Exploring a nanobody interface with a Mesorhizobium peptidoglycan-binding protein

The target is a peptidoglycan-binding protein, or possibly one domain of it, from an unclassified Mesorhizobium: MKWNQEVQFALLAFGYYSGEIDGEMNPDLRAGLQNMQADYSLKVTGTITPETLTALRIEHASCRSRPWRSPHPIR

The starting binder is a nanobody of 113 residues: DVQLQASGGGSVQAGGSLRLSCVASQNISDGYVMGWYRQVPGSQRERVALIYSDMTAYAGSVEGRFTISRDNAKNSIYLQMNNLKPEDSAVYYCRASRRRVYWGQGTQVTVSS

The site on the target combines helical residues, including Q5, E6, F9 and A13, with loop residues around E20 and I21 and from R64 to R75. Numbering runs sequentially along each chain, not by an antibody scheme, and substitutions are always in the binder. Every structure and outcome here is predicted, not measured.

The first round tries D to M at position 54 in CDR2 and V to P at position 101 in CDR3. Binder D54 rests against target P67, while V101 has no stable contact. Is this variant expected to keep, gain or lose binding? It is likely to lose binding, so the start remains the running best. The binder shifts, M54 only grazes target R64, and binder Y58 loses its backbone hydrogen bond with target I74. Either substitution could be responsible.

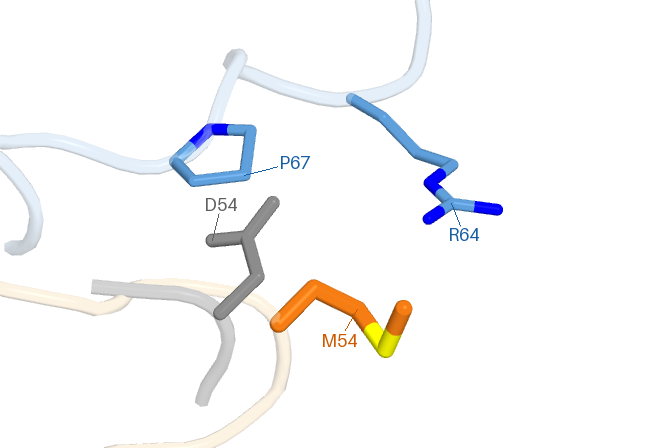
D to M at position 54 near target R64 and P67, with the old side chain gray, the new one orange and target residues blue. Each close-up shows one of several predicted models, with close polar atoms joined by dashes; only those that persist from model to model count as bonds in the text.

The next round pairs Y to L at position 52 with D to M at position 54. In CDR2, Y52 lies against target F9 and I21, and D54 against target P67. Is the pair deleterious to binding? No, it is predicted to be advantageous and becomes the running best. L52 meets target Q5 and F9, while M54 lies along target R64 to P67 and forms a backbone hydrogen bond with target W68. Methionine made little contact in the first round, so its fit probably depends on the rest of the binder.

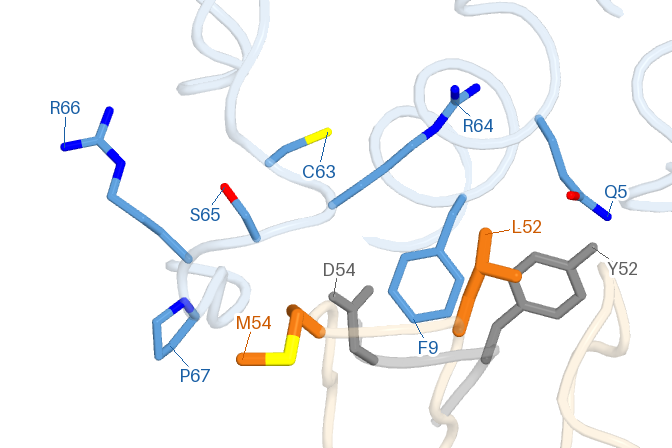
Y to L at position 52 and D to M at position 54, with target Q5, F9 and C63 to P67.

Binder G31 in CDR1 hydrogen-bonds through its backbone to target Q5, and A57 in CDR2 touches target F9. Is there any benefit from G to T at position 31 with A to D at position 57? None, the pair is a large predicted liability. T31 keeps the bond and D57 adds one to target S70, but binder R47 and L50 lose contacts with target R75 and I74, respectively. Placing a charge beside nonpolar target F9 and A13 may cost more than the new bond repays.

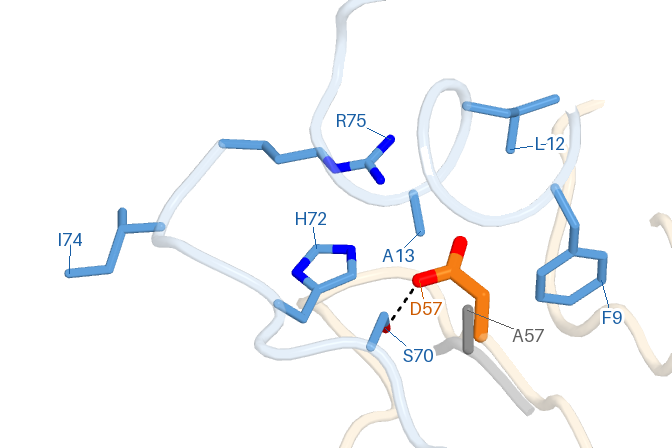
A to D at position 57, with target F9, A13, S70 and I74.

Now come V to T at position 33, M to D at position 54 and R to G at position 98. V33 in CDR1 contacts target F9 and I21, M54 lines target R64 to P67, and R98 in CDR3 brushes target I21 and D22. Can these be regarded as beneficial? No, they are modelled as strongly detrimental. T33 keeps valine's contacts and G98 stays peripheral. D54 gains a salt bridge to target R64 but leaves target S65 and R66, suggesting that covering this loop matters more than pairing charges.

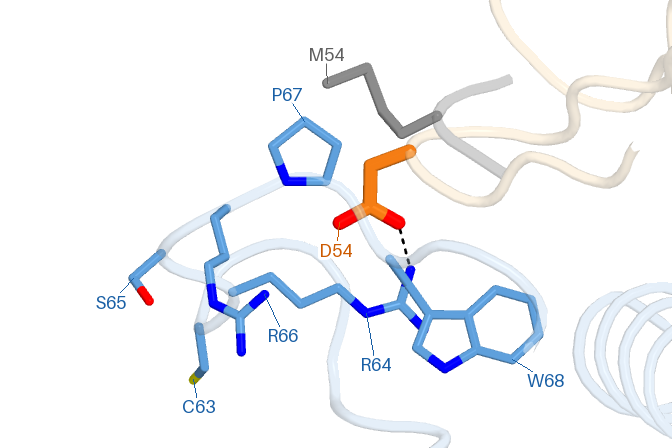
M to D at position 54, with target C63 to W68.

Consider V to T at position 33, R to N at position 99 and V to P at position 101. V33 sits against target F9 and I21, while R99 and V101 skim target E24 and E20, respectively. If these were the only differences, would binding remain the same? No, it is predicted to increase, and all three carry forward. T33 keeps the same partners, and N99 and P101 only graze the target around E20. The contacts do not explain the gain.

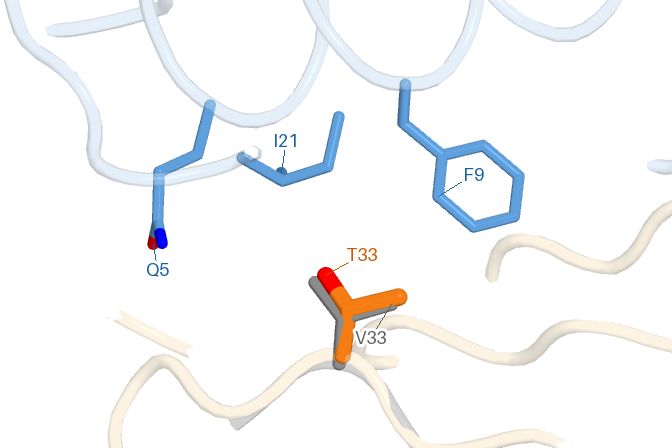
V to T at position 33, with target Q5, F9 and I21.

Binder T33, L50 and L52 all touch target F9, while N99 lies loosely by target E20 and D22. Does it hurt to combine T to A at position 33, L to H at position 50, L to Y at position 52 and N to P at position 99? Yes, predicted binding suffers greatly. The variant cannot be placed reliably, so its contacts are unknown. Disturbing several neighbors of the target's F9 ring is a plausible cause.

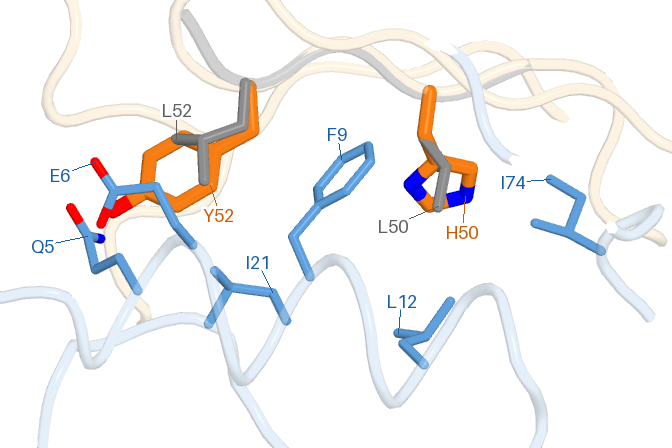
L to Y at position 52 and L to H at position 50, overlaid on the earlier design's pose near target Q5, F9 and I74.

Next are T to I at position 33, A to F at position 57, S to G at position 97 and N to R at position 99. T33 and A57 touch target F9, S97 in CDR3 hydrogen-bonds to target E20, and N99 is peripheral. Should we expect binding to hold, rise or fall? It is likely to fall sharply. No dependable bound arrangement emerges, though phenylalanine may be too bulky for alanine's space.

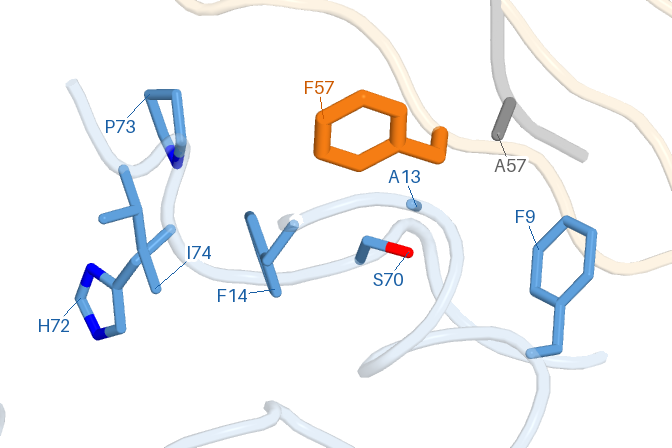
A to F at position 57, with target F9, A13, S70 and I74.

Within CDR2, I51 grazes target F9, L52 meets target Q5 and F9, M54 follows target S65 to P67, and Y58 pairs its backbone with target I74. Is it deleterious to combine I to F at position 51, L to V at position 52, M to W at position 54 and Y to W at position 58? Yes, severely so in the prediction. The complex is too uncertain to read, but the larger aromatic rings might distort CDR2.

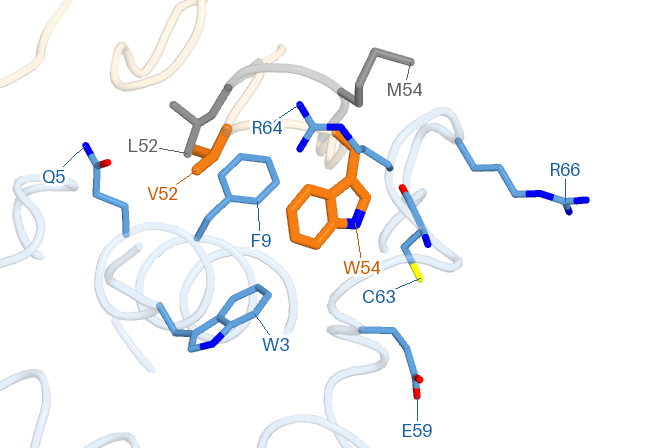
M to W at position 54 and L to V at position 52, with target Q5, F9, R64 and R66.

Binder L52 contacts target Q5 and F9, and M55 in CDR2 nestles against target E6, F9 and W68. Is anything gained from L to F at position 52 with M to L at position 55? No, predicted binding is much worse. F52 reaches target I21, but L55 loses target W68, the binder shifts, and its G31 no longer bonds to target Q5. A rigid ring and a branched side chain may fit less readily than leucine and flexible methionine.

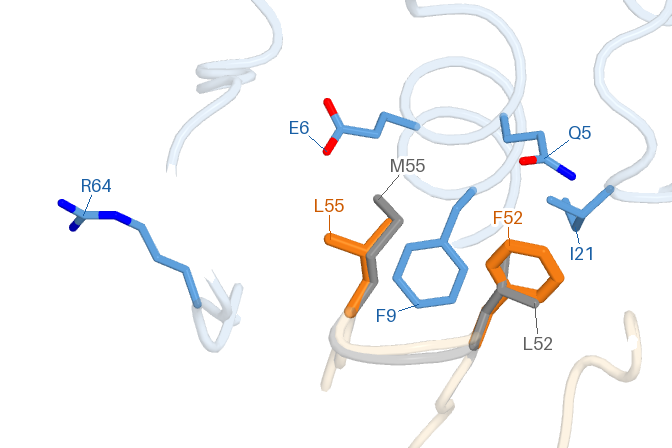
L to F at position 52 and M to L at position 55 near target Q5, E6, F9 and I21, with the old binder overlaid on the new pose.

Take I to L at position 51, L to A at position 52 and R to H at position 95. I51 skims target F9, L52 rests on it, and R95 in CDR3 forms a salt bridge with target E20. Can this set be considered beneficial? No, it is computed to be highly detrimental. No trustworthy placement results. Alanine offers less nonpolar surface and histidine is shorter than arginine and mostly neutral, so both contacts could suffer.

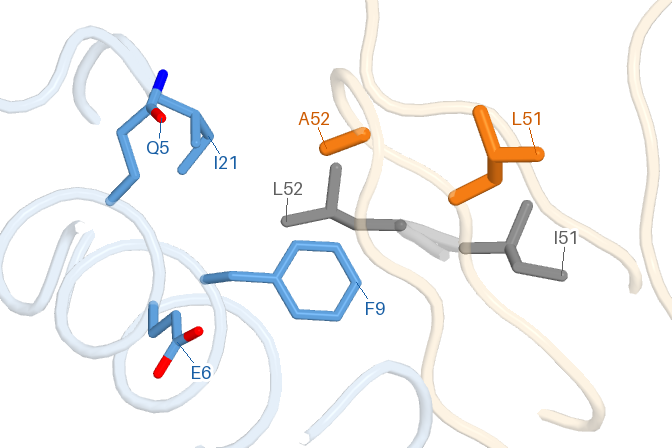
L to A at position 52 and I to L at position 51, with target Q5, E6, F9 and I21.

Binder L52 leans on target Q5 and F9, and Y58 shares a backbone hydrogen bond with target I74. With L to G at position 52 and Y to R at position 58, would binding stay the same? No, it is expected to decrease greatly. The new contacts are uncertain, but glycine leaves no side chain to cover target F9 and may loosen CDR2.

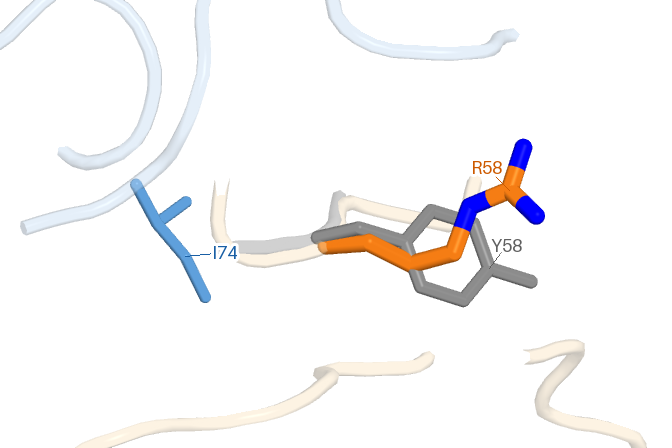
Y to R at position 58, overlaid on the earlier design's pose beside target I74.

In CDR3, S97 hydrogen-bonds to target E20, R98 and P101 make only glancing contacts, and R100 has no lasting partner. Does it hurt to make S to G at position 97, R to K at position 98, R to N at position 100 and P to H at position 101? No, it is predicted to help, and this becomes the running best. H101 now supplies the hydrogen bond to target E20, while the other three touch little or nothing. Histidine may be a better-placed donor, although its contribution is not isolated.

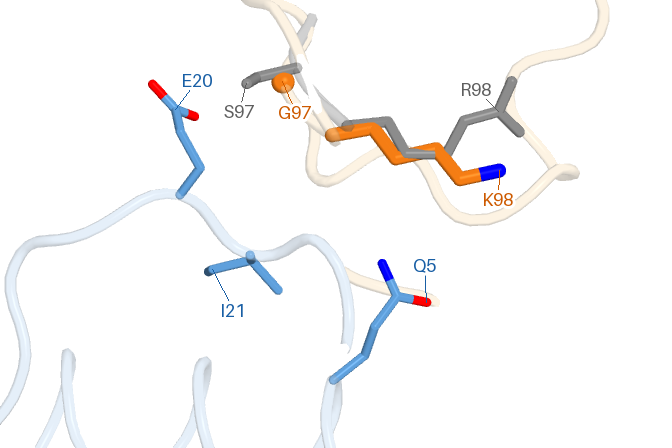
R to K at position 98 and S to G at position 97, with target Q5, E20 and I21.

Another round tries M to D at position 54, K to G at position 98 and H to D at position 101. M54 covers target R64 to P67, K98 is peripheral, and H101 bonds to target E20. Is binding expected to be kept, gained or lost? A large loss is likely. D54 again trades broad contact for a salt bridge with target R64, and G98 touches little. D101 loses target E20, perhaps because like charges repel.

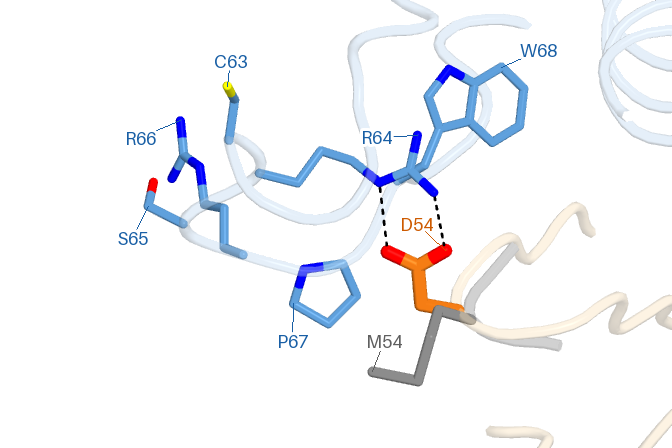
M to D at position 54 beside target C63 to W68.

Binder A57 touches target F9, while K98 brushes target Q5 and E20 to D22. Is A to S at position 57 with K to R at position 98 deleterious? Yes, strongly so by prediction. Both new residues keep the same partners, so the contacts offer no explanation. Since arginine occupied position 98 in earlier running bests, a polar hydroxyl beside target F9 is the more tempting suspect.

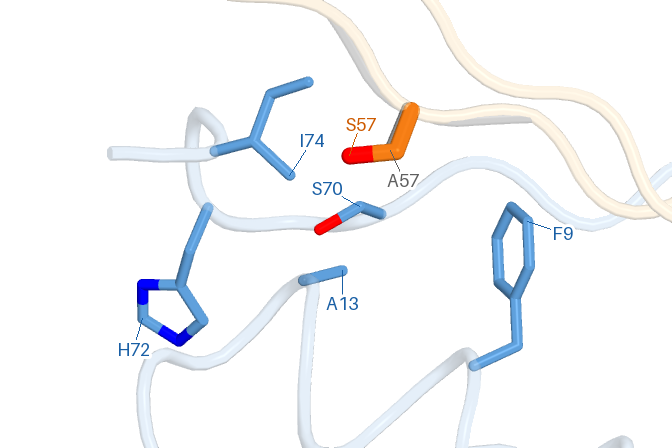
A to S at position 57, with target F9, A13, S70 and I74.

In the current running best, L52 meets target Q5 and F9, and M55 meets target E6, F9, I58 and W68. Is there any benefit here from L to F at position 52 with M to L at position 55? None, it is a large predicted liability. F52 adds target I21 and L55 loses target I58. The binder shifts, gaining contacts with target L12 and A13 while its G31, T33 and M54 lose target Q5, I21 and R66, respectively. The pair seems to unsettle the surrounding fit.

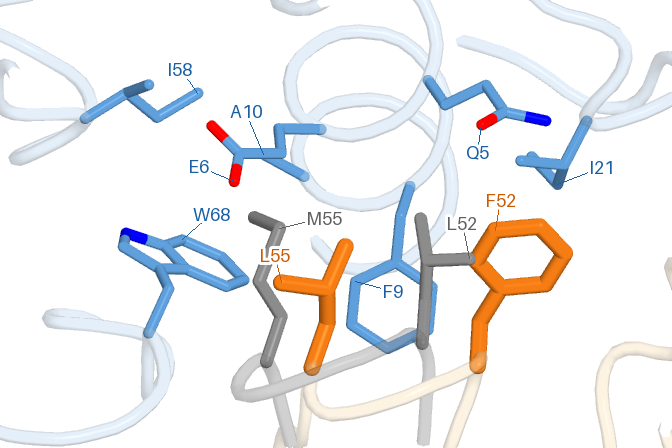
L to F at position 52 and M to L at position 55, with target F9, I21, I58 and W68.

Binder L52 and M55 flank target F9, M54 lines target R64 to P67, and K98 touches only lightly. Can L to F at position 52, M to D at position 54, M to L at position 55 and K to R at position 98 together be regarded as beneficial? No, they are modelled as very detrimental. F52 exchanges target Q5 for I21, D54 retains only target P67, and L55 loses target I58. Reduced CDR2 contact probably contributes.

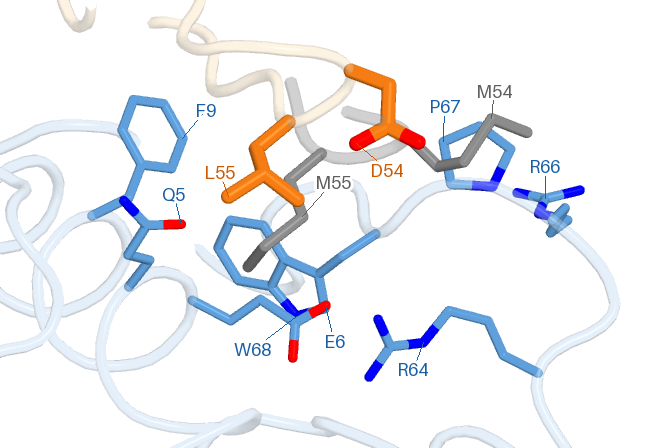
M to L at position 55 and M to D at position 54, with target E6, F9, R64, P67 and W68.

Binder T33 and M55 rest on target F9, M54 follows target R64 to P67, and N99 skims target E20 and D22. Would binding be unchanged by T to I at position 33, M to D at position 54, M to L at position 55 and N to R at position 99? No, it is predicted to drop steeply. No reliable complex emerges, though the loss is consistent with other rounds that replace these methionines.

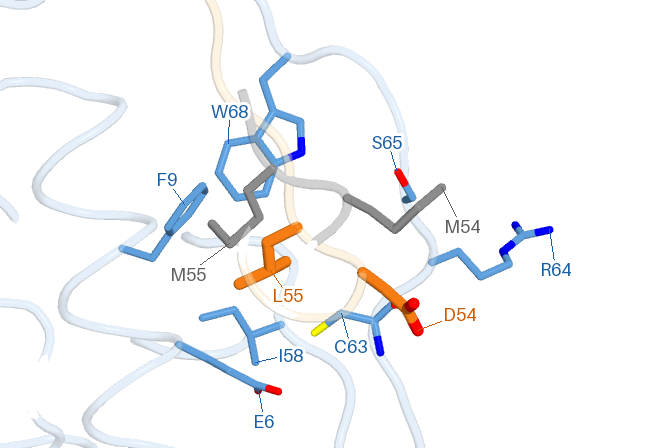
M to L at position 55 and M to D at position 54, with target F9, I58, R64 and W68.

The overall best is the design from the twelfth round, predicted to bind far better than the start: DVQLQASGGGSVQAGGSLRLSCVASQNISDGYTMGWYRQVPGSQRERVALILSMMTAYAGSVEGRFTISRDNAKNSIYLQMNNLKPEDSAVYYCRAGKNNHYWGQGTQVTVSS

It differs from the start by carrying T33, L52, M54, G97, K98, N99, N100 and H101.

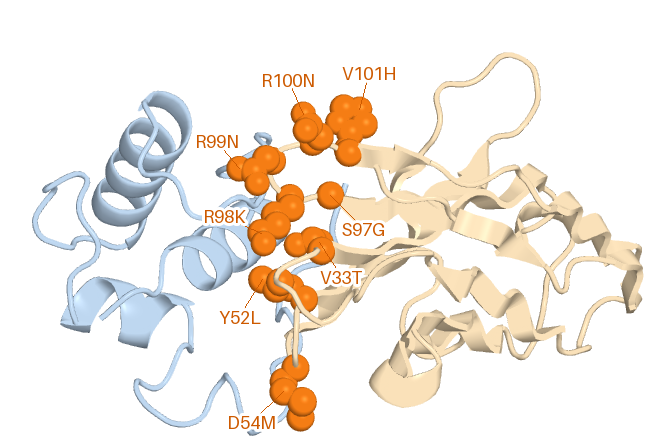
The whole final complex, with the target pale blue, the binder pale orange and side chains that differ from the start as orange spheres.

The predictions favor a binder that surrounds target F9 with compact or flexible, mostly nonpolar side chains: T33, L50, L52, M55 and a small A57. They favor a long, uncharged M54 along target R64 to P67, with backbone hydrogen bonds from binder positions 54, 56 and 58 to target W68, S70 and I74. At the edges, binder G31 bonds to target Q5, framework R47 holds target I74 and R75, and target E20 receives a positive charge from R95 and a hydrogen bond from H101.

The predictions disfavor designs with an aromatic or very small residue at position 52, aspartate at 54 or 101, leucine at 55, or a polar or bulky residue at 57. Every round combines substitutions, so these preferences are inferences from recurring patterns rather than isolated effects.